Shaping a nanobody for an AraC/XylS-type helix-turn-helix domain

How do you grip a surface of helices and short loops where charged, polar and oily groups lie side by side? Burying nonpolar atoms is generally favorable, but each polar group stripped of water needs a new partner. That is the problem posed by this site on an HTH araC/xylS-type domain-containing protein from Paenibacillus.

Target sequence: MREIQSKYGLQDLICWMDVIIQKWMEQTRKEMGEKKSNKLVEQVKHYVEMNYAEEISFEAIAKGLFVHPKYLSQLFKRVTGENFVSYVNGYRIQRAMELLQSGHYMVYEVSEMTGFRNATYFSQVFKMLTGKSPSEVG

Starting nanobody: QVQLQESGGGLVQAGGSLRLSCAASGNISSPNYMGWYRQAPGKEREFVAAIFRGGSTNYADSVKGRFTISRDNAKNTVYLQMNSLKPEDTAVYYCASGAGEYWGQGTQVTVSS

Modelled complex:
């Protein structure tokens, strides 16, 4: 009785424990990968916050993080819900709104101060994101 | 891939209120920008309201004082509280992220006189 139950019970338990251990290892591996991915994205965001007024090369950012640009681009979109260009534009427009509302700067100055190289493009993005032209604010 | 789903539309009498929700799949608690736009029949899509990550908001003049945009990052959801509704507010309402890169399918709002 005990030997028969021990054989079937032990083998079933060992197989079941192996399945559970493999699932735990997979979940742990997944969780560590997510933590690394979030750190990479936060580093990209930090770079934008510190450098938004200058020309930004996504390829240079990826090189500095030791990842392929295509991987980083897809990761950034998956984690943040927007592509890199849109993220940069959003950050720049938020800063531009603050500068225009201060009353101290002309529209063209704000465009340059926030890293836009094309004043027409600046105005288009600004209006799309805020509902107003830059001249209506500043 | 990010997907946006609007809800909360419907038929309401003038002077009434509705609350639209935009639920996002994936991890979109991080976008710098979430916006609401609307399109009435025969008209172009127009800006309604937007909220940035830092909490600053912008409104079209036609809705300022009546509509309030807010976000709940824990739920990955953006809301549009619409008060004092007018027949002119009748439209399909869309939420967007990424400066128009991602759009929802839209929710109909109809305001009867």
């Amino acid at each position: 009785m005990r030997e028969i139950q021990s054989k079937y019970g032990l083998q079933d338990l060992i197989c079941w424990m192996d399945v559970i251990i493999q699932k735990w290892m997979e979940q742990t591996r997944k969780e560590m990968g997510e933590k690394k991915s979030n750190k990479l994205v936060e580093q990209v965001k930090h770079y934008v916050e510190m450098n938004y007024a200058e020309e930004i090369s996504f390829e240079a950012i990826a090189k500095g993080l030791f990842v392929h640009p295509k991987y980083l681009s897809q990761l950034f979109k998956r984690v943040t819900g927007e592509n890199f260009v849109s993220y940069v534009n959003g950050y720049r427009i938020q800063r531009a709104m603050e500068l225009l509302q201060s009353g101290h700067y002309m529209v063209y100055e704000v465009s340059e101060m926030t890293g836009f190289r094309n004043a027409t493009y600046f105005s288009q993005v600004f209006k799309m994101l805020t509902g107003k032209s830059p001249s209506e604010v500043g | 891939q990010v997907q946006l789903q609007e809800s909360g539309g419907g038929l309401v009498q003038a002077g009434g209120s509705l609350r639209l929700s935009c639920a996002a799949s994936g991890n979109i608690s991080s976008p710098n920008y979430m916006g609401w736009y609307r399109q009435a029949p025969g008209k172009e899509r127009e800006f309604v309201a937007a909220i940035f990550r830092g909490g600053s908001t912008n409104y079209a003049d036609s809705v300022k004082g009546r509509f309030t945009i807010s976000r709940d990052n824990a739920k990955n959801t953006v809301y549009l509280q619409m008060n004092s509704l007018k027949p002119e507010d009748t439209a399909v309402y869309y939420c967007a992220s990424g400066a128009g890169e991602y759009w929802g399918q839209g929710t109909q709002v109809t305001v009867s006189s």

All structures and outcomes here are computed, so any change in binding is a prediction rather than a measurement. Numbering is sequential along each chain, not by an antibody scheme. Target residues are always marked as such; the rest belong to the nanobody, whose binding loops are CDR1, CDR2 and CDR3.

1. What happens with Phe52→Arg and Asn58→Pro in CDR2, plus Ala99→Ser in CDR3? Result: the variant ranks far lower than the start, which is kept. Originally, Phe52 rests against target Gly90 and Gln94, Asn58 against target Thr130, and Ala99 against target Leu129. The variant has no reliable modelled placement, so lost nonpolar contact is only a possible explanation.

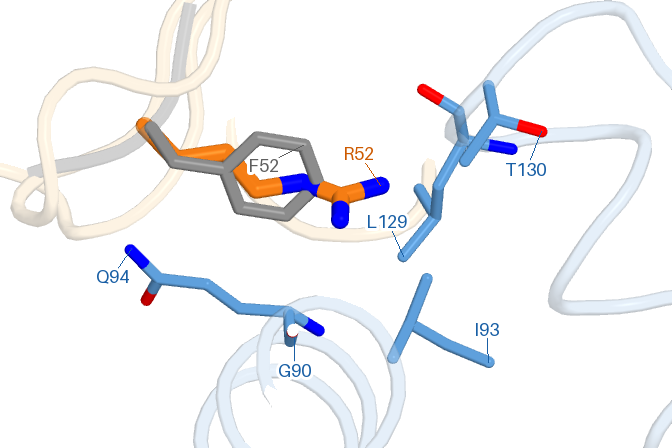
Phe52→Arg, laid onto the earlier design's pose near target Gly90 and Gln94, with the old side chain gray, the new one orange and target residues blue. These views use one predicted model apiece and draw its polar contacts as dashes; the text counts only contacts that most of the models share.

2. What does Asn27→Thr in CDR1 do alone? Result: the modelled interface improves greatly, making this the best design so far. Asn27 only grazes target Arg78 and Val79, whereas Thr27 sits against target Gly81. Ile28 leaves that glycine and forms a backbone hydrogen bond with target Arg78, while Asn32 gains a hydrogen bond to target Gln94. The branched threonine may help seat this version of the loop.

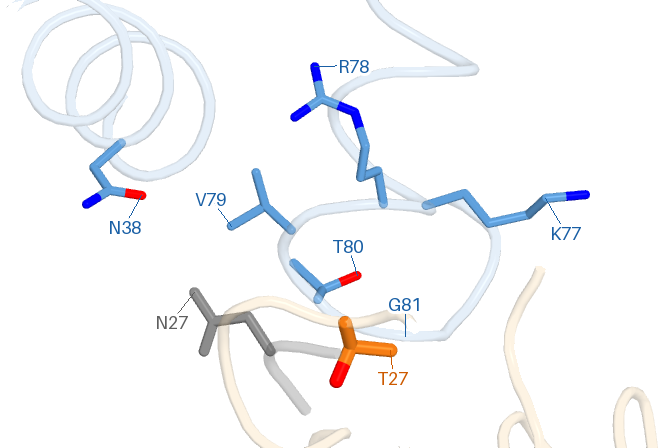
Asn27→Thr beside target Arg78, Val79 and Gly81.

3. How do Gly26→Ala and Ile28→Ser in CDR1 fare with Gly98→Phe in CDR3? Result: they rank far lower and are dropped. In the best design so far, Gly26 skims target Arg78, Ile28 leans on target Val79, and the Gly98 backbone hydrogen-bonds to target Ser86. No dependable complex emerges; a ring may crowd that close backbone approach, or serine may cover too little.

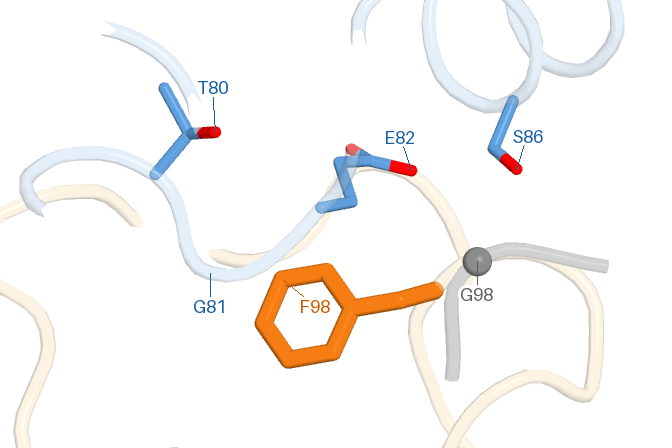
Gly98→Phe near target Glu82 and Ser86.

4. And Gly26→Arg with the CDR2 changes Phe52→His and Tyr59→Ile? Result: the set is predicted to destabilize the complex greatly and is discarded. Gly26 and Tyr59 only brush target Arg78 and Lys132, respectively, so putting a smaller, more polar ring in place of the well-packed Phe52 is one suspect. The new geometry is too uncertain to confirm it.

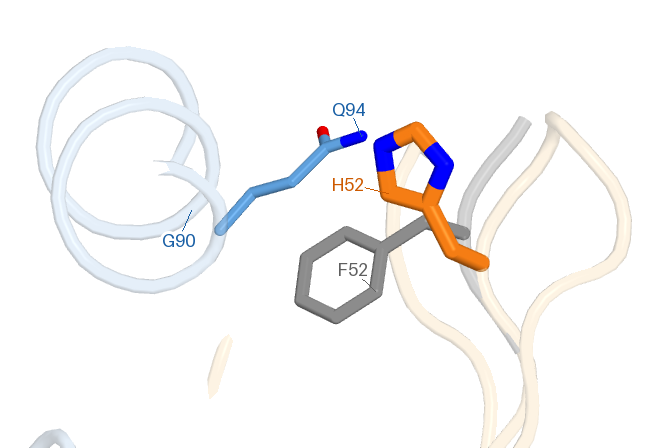
Phe52→His beside target Gly90 and Gln94.

5. What follows from Gly26→Thr and Tyr33→Leu in CDR1, with Ala99→Ser? Result: the design ranks far lower, and nothing is kept. Tyr33 and Ala99 both touch target Leu129, and Tyr33 also hydrogen-bonds to its backbone. A leucine side chain cannot make that bond, though without a trustworthy structure the cause stays open.

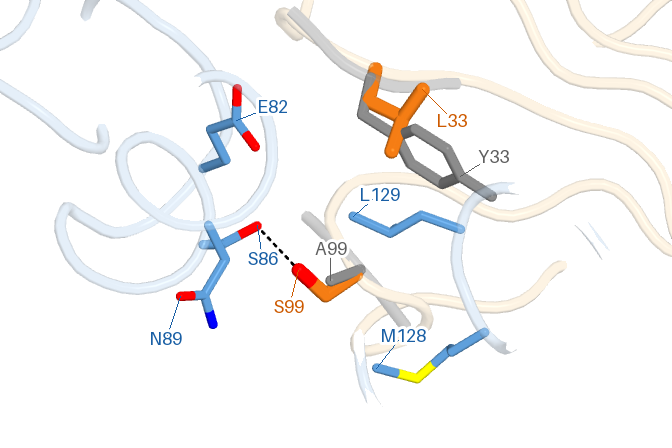
Ala99→Ser and Tyr33→Leu near target Met128 and Leu129.

6. What about Phe52→Met by itself? Result: the modelled interface deteriorates, so Phe52 stays. Methionine still meets target Gln94 but loses target Gly90, and Asn32 loses its bond to target Gln94. New contacts from framework Tyr37 and Trp103 to target Met128 do not compensate. Glycine leaves a shallow hollow on a helix, which a flat ring probably covers better than a flexible chain.

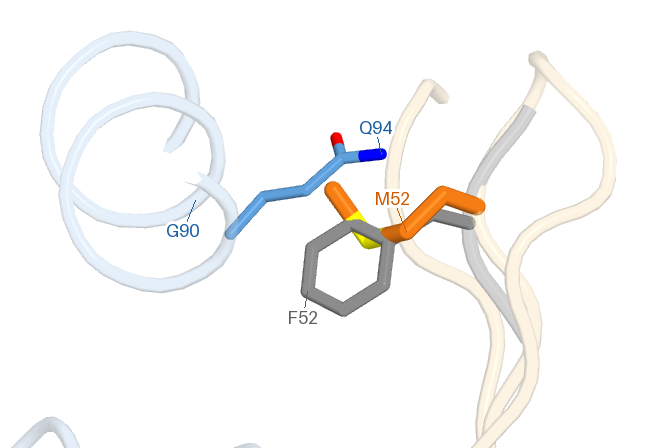
Phe52→Met beside target Gly90 and Gln94.

7. Where do Thr27→Tyr, Phe52→Ala and, in CDR3, Tyr102→Asn lead? Result: to a far lower rank, and all are dropped. The old residues lie against target Gly81, target Gly90 and Gln94, and target Lys77, respectively. The variant cannot be placed with confidence, but round 6 suggests that removing the ring at 52 contributes.

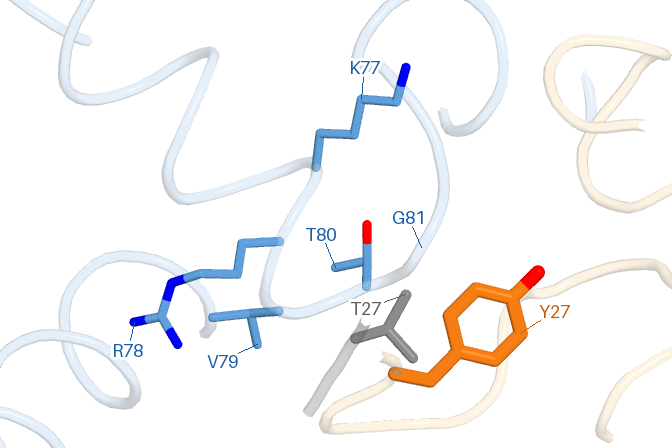
Thr27→Tyr near target Arg78, Thr80 and Gly81.

8. How does CDR1 respond to Thr27→Leu, Ile28→Val and Asn32→Phe? Result: the variant ranks lower and is set aside. Leu27 adds target Thr80, Phe32 spreads over target Tyr87, Gly90, Tyr91 and Gln94, and Arg53 gains a salt bridge to target Glu49. However, hydrogen bonds disappear from position 28 to target Arg78, from the Ser29 side chain to target Val79, and from position 32 to target Gln94. The added contacts may not repay those losses.

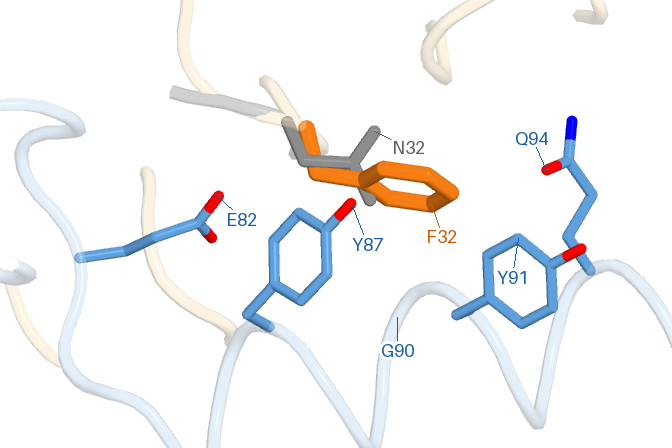
Asn32→Phe among target Glu82, Tyr87, Tyr91 and Gln94.

9. What comes of Thr27→Asn and Ser29→Gly in CDR1, with Glu101→Gln in CDR3? Result: a large predicted destabilization, so none is retained. Ser29 holds the backbone of target Val79 through both its own backbone and its hydroxyl, and Glu101 hydrogen-bonds to target Asn83. The variant reverses round 2, loses that hydroxyl and removes a charge. With no credible binding geometry, these effects cannot be separated.

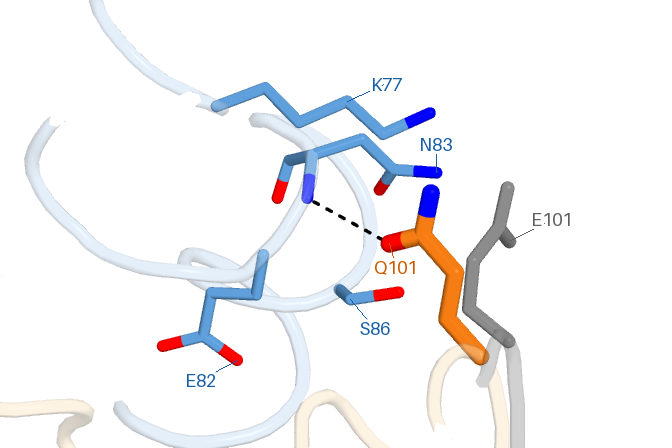
Glu101→Gln near target Lys77, Asn83 and Ser86.

10. What do Arg53→Tyr and Asn58→Pro in CDR2 do alongside Tyr102→Asp? Result: the design ranks higher, and all three carry forward. Asp102 forms a salt bridge with target Lys77, where tyrosine merely rested. Tyr53 grazes target Gln94, replacing an arginine with no steady partner, and Pro58 maintains contact with target Thr130. Phe52 also reaches target Met97, and the Gly54 backbone replaces Asn32 in bonding to target Gln94. The charge pair is a plausible contributor, though not isolated.

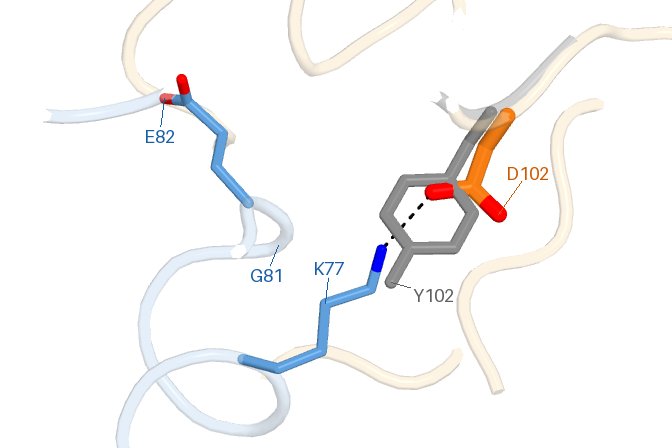
Tyr102→Asp beside target Lys77, Gly81 and Glu82.

11. How about Ser56→Gly and Tyr59→Pro in CDR2, with Asp102→Glu? Result: the modelled interface deteriorates, and the round 10 design stands. Glu102 preserves the salt bridge, but positions 56 and 59 lose their light contacts, Phe52 leaves target Met97, and Gly54 releases target Gln94. Tyr33 also loses a backbone bond to target Glu82. Glycine and proline may be shifting CDR2 through their unusual backbone preferences.

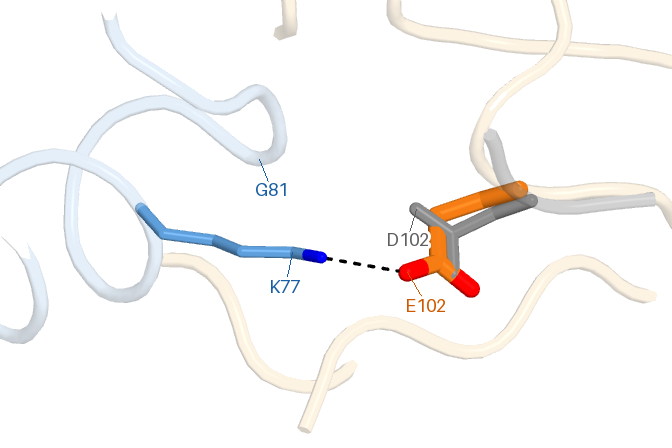
Asp102→Glu beside target Lys77 and Gly81.

12. What is the effect of Ser29→Thr and Ser30→Asn in CDR1, with Phe52→Trp? Result: the combination ranks far lower and is dropped. Positions 29 and 30 keep their contacts. Trp52 touches target Gly90, Gln94 and Leu129 but misses target Met97, and the Gly54 bond goes. The larger ring may displace the loop, although these modest differences hardly explain so large a fall.

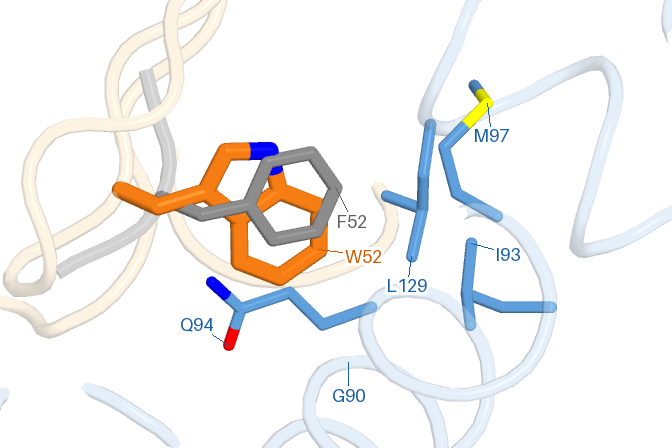
Phe52→Trp among target Gly90, Gln94, Met97 and Leu129.

13. What if Tyr59→Arg, Ala99→Arg and Asp102→Ser come together? Result: the modelled interface deteriorates sharply, and none survives. Arg99 trades contact with target Leu129 for a hydrogen bond to target Tyr121, Ser102 gives up the salt bridge, and Arg59 finds no lasting partner. Added positive charge may also sit poorly near target Lys77 and Lys132.

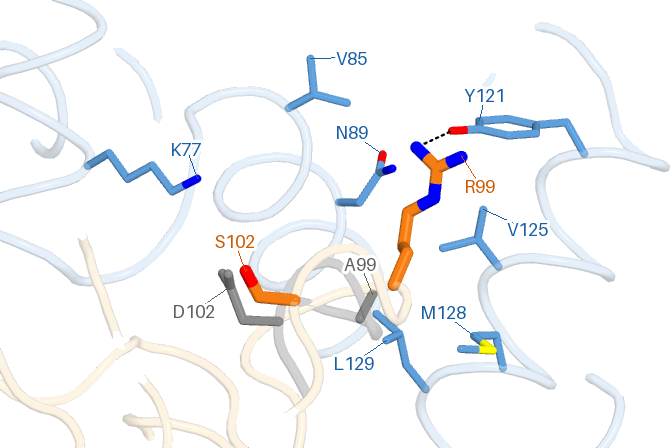
Ala99→Arg and Asp102→Ser with target Lys77, Tyr121 and Leu129.

14. How do Thr27→Asn, Ser56→Ile and Ala99→Gly fare? Result: they are predicted to stabilize the complex, giving a new best design so far. Ile56 lies against target Met97 and Glu98, plausibly burying more surface than serine. Asn27 and Gly99 make only faint contacts, but CDR1 rearranges: Ile28 moves from target Val79 to target Thr80, the Ser29 hydroxyl switches to target Asn38, and Ser30 hydrogen-bonds to target Lys45. Threonine at 27 is thus dispensable here, though its removal is not shown to help.

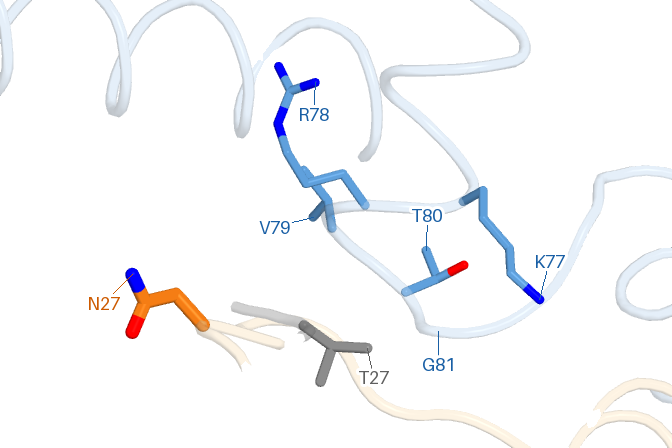
Thr27→Asn near target Arg78, Thr80 and Gly81.

15. What happens with Ser29→Gly, Tyr53→Arg and Asp102→Asn? Result: the variant ranks lower and is not kept. Gly29 loses the bonds to target Asn38 and Val79, Arg53 brings positive charge close to target Lys45, and Asn102 exchanges the salt bridge for a bond to the backbone of target Gly81. Each could contribute.

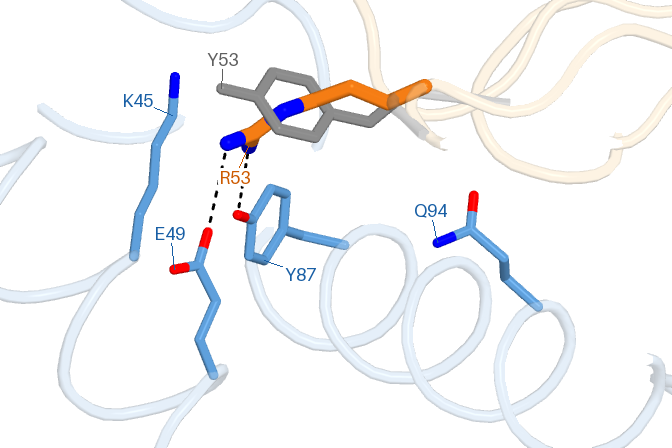
Tyr53→Arg near target Lys45, Glu49 and Gln94.

16. What do Gly55→Val and Tyr59→Phe in CDR2 do with Gly99→Leu? Result: they rank far lower and are discarded. Beforehand, Gly55 just reaches target Gln94, Tyr59 target Lys132, and Gly99 target Met128 and Leu129. The glycines may provide room or backbone freedom, but the variant yields no convincing complex to check this against.

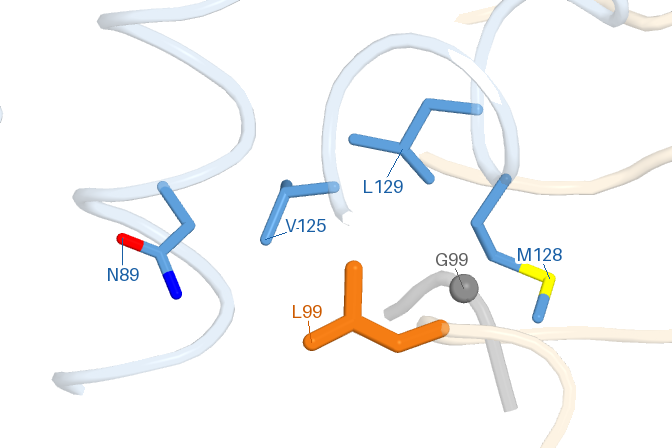
Gly99→Leu near target Val125, Met128 and Leu129.

The best design overall comes from round 14 and ranks far higher than the start. It carries Arg53→Tyr, Ser56→Ile, Asn58→Pro, Ala99→Gly and Tyr102→Asp, with position 27 back to asparagine, and its interface is predicted with confidence.

Final sequence: QVQLQESGGGLVQAGGSLRLSCAASGNISSPNYMGWYRQAPGKEREFVAAIFYGGITPYADSVKGRFTISRDNAKNTVYLQMNSLKPEDTAVYYCASGGGEDWGQGTQVTVSS

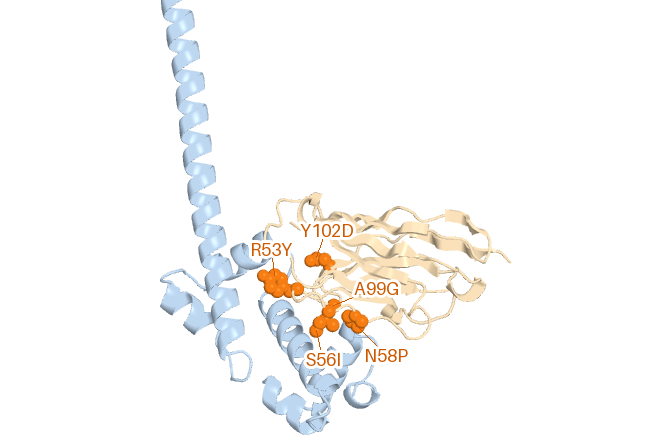
The whole final complex, with the target pale blue, the binder pale orange and side chains that differ from the start as orange spheres.

What does this target want? The predictions favor nonpolar cover at the center: Phe52 against target Ile93, Gln94, Met97, Leu129 and Thr130, with Ile56 and Pro58 alongside. Tyr33 and framework Tyr37 and Phe47 cover target Met128 through Gly131, the tyrosines also bonding to its backbone. Around this center they favor polar partners: Ser29, Ser30 and Asn32 hydrogen-bond among target Asn38, Glu42, Lys45, Val79 and Glu82, the Gly54 backbone meets target Gln94, and acidic Glu101 and Asp102 pair with target Lys77.

The predictions argue against replacing Phe52, placing bulky residues at 98 or 99, putting glycine at 29, removing the CDR3 acids, or setting arginine beside target Lys45. Only the preferences for phenylalanine over methionine at 52 and, in the starting design, threonine over asparagine at 27 rest on single changes; the rest are inferred from combinations and modelled contacts.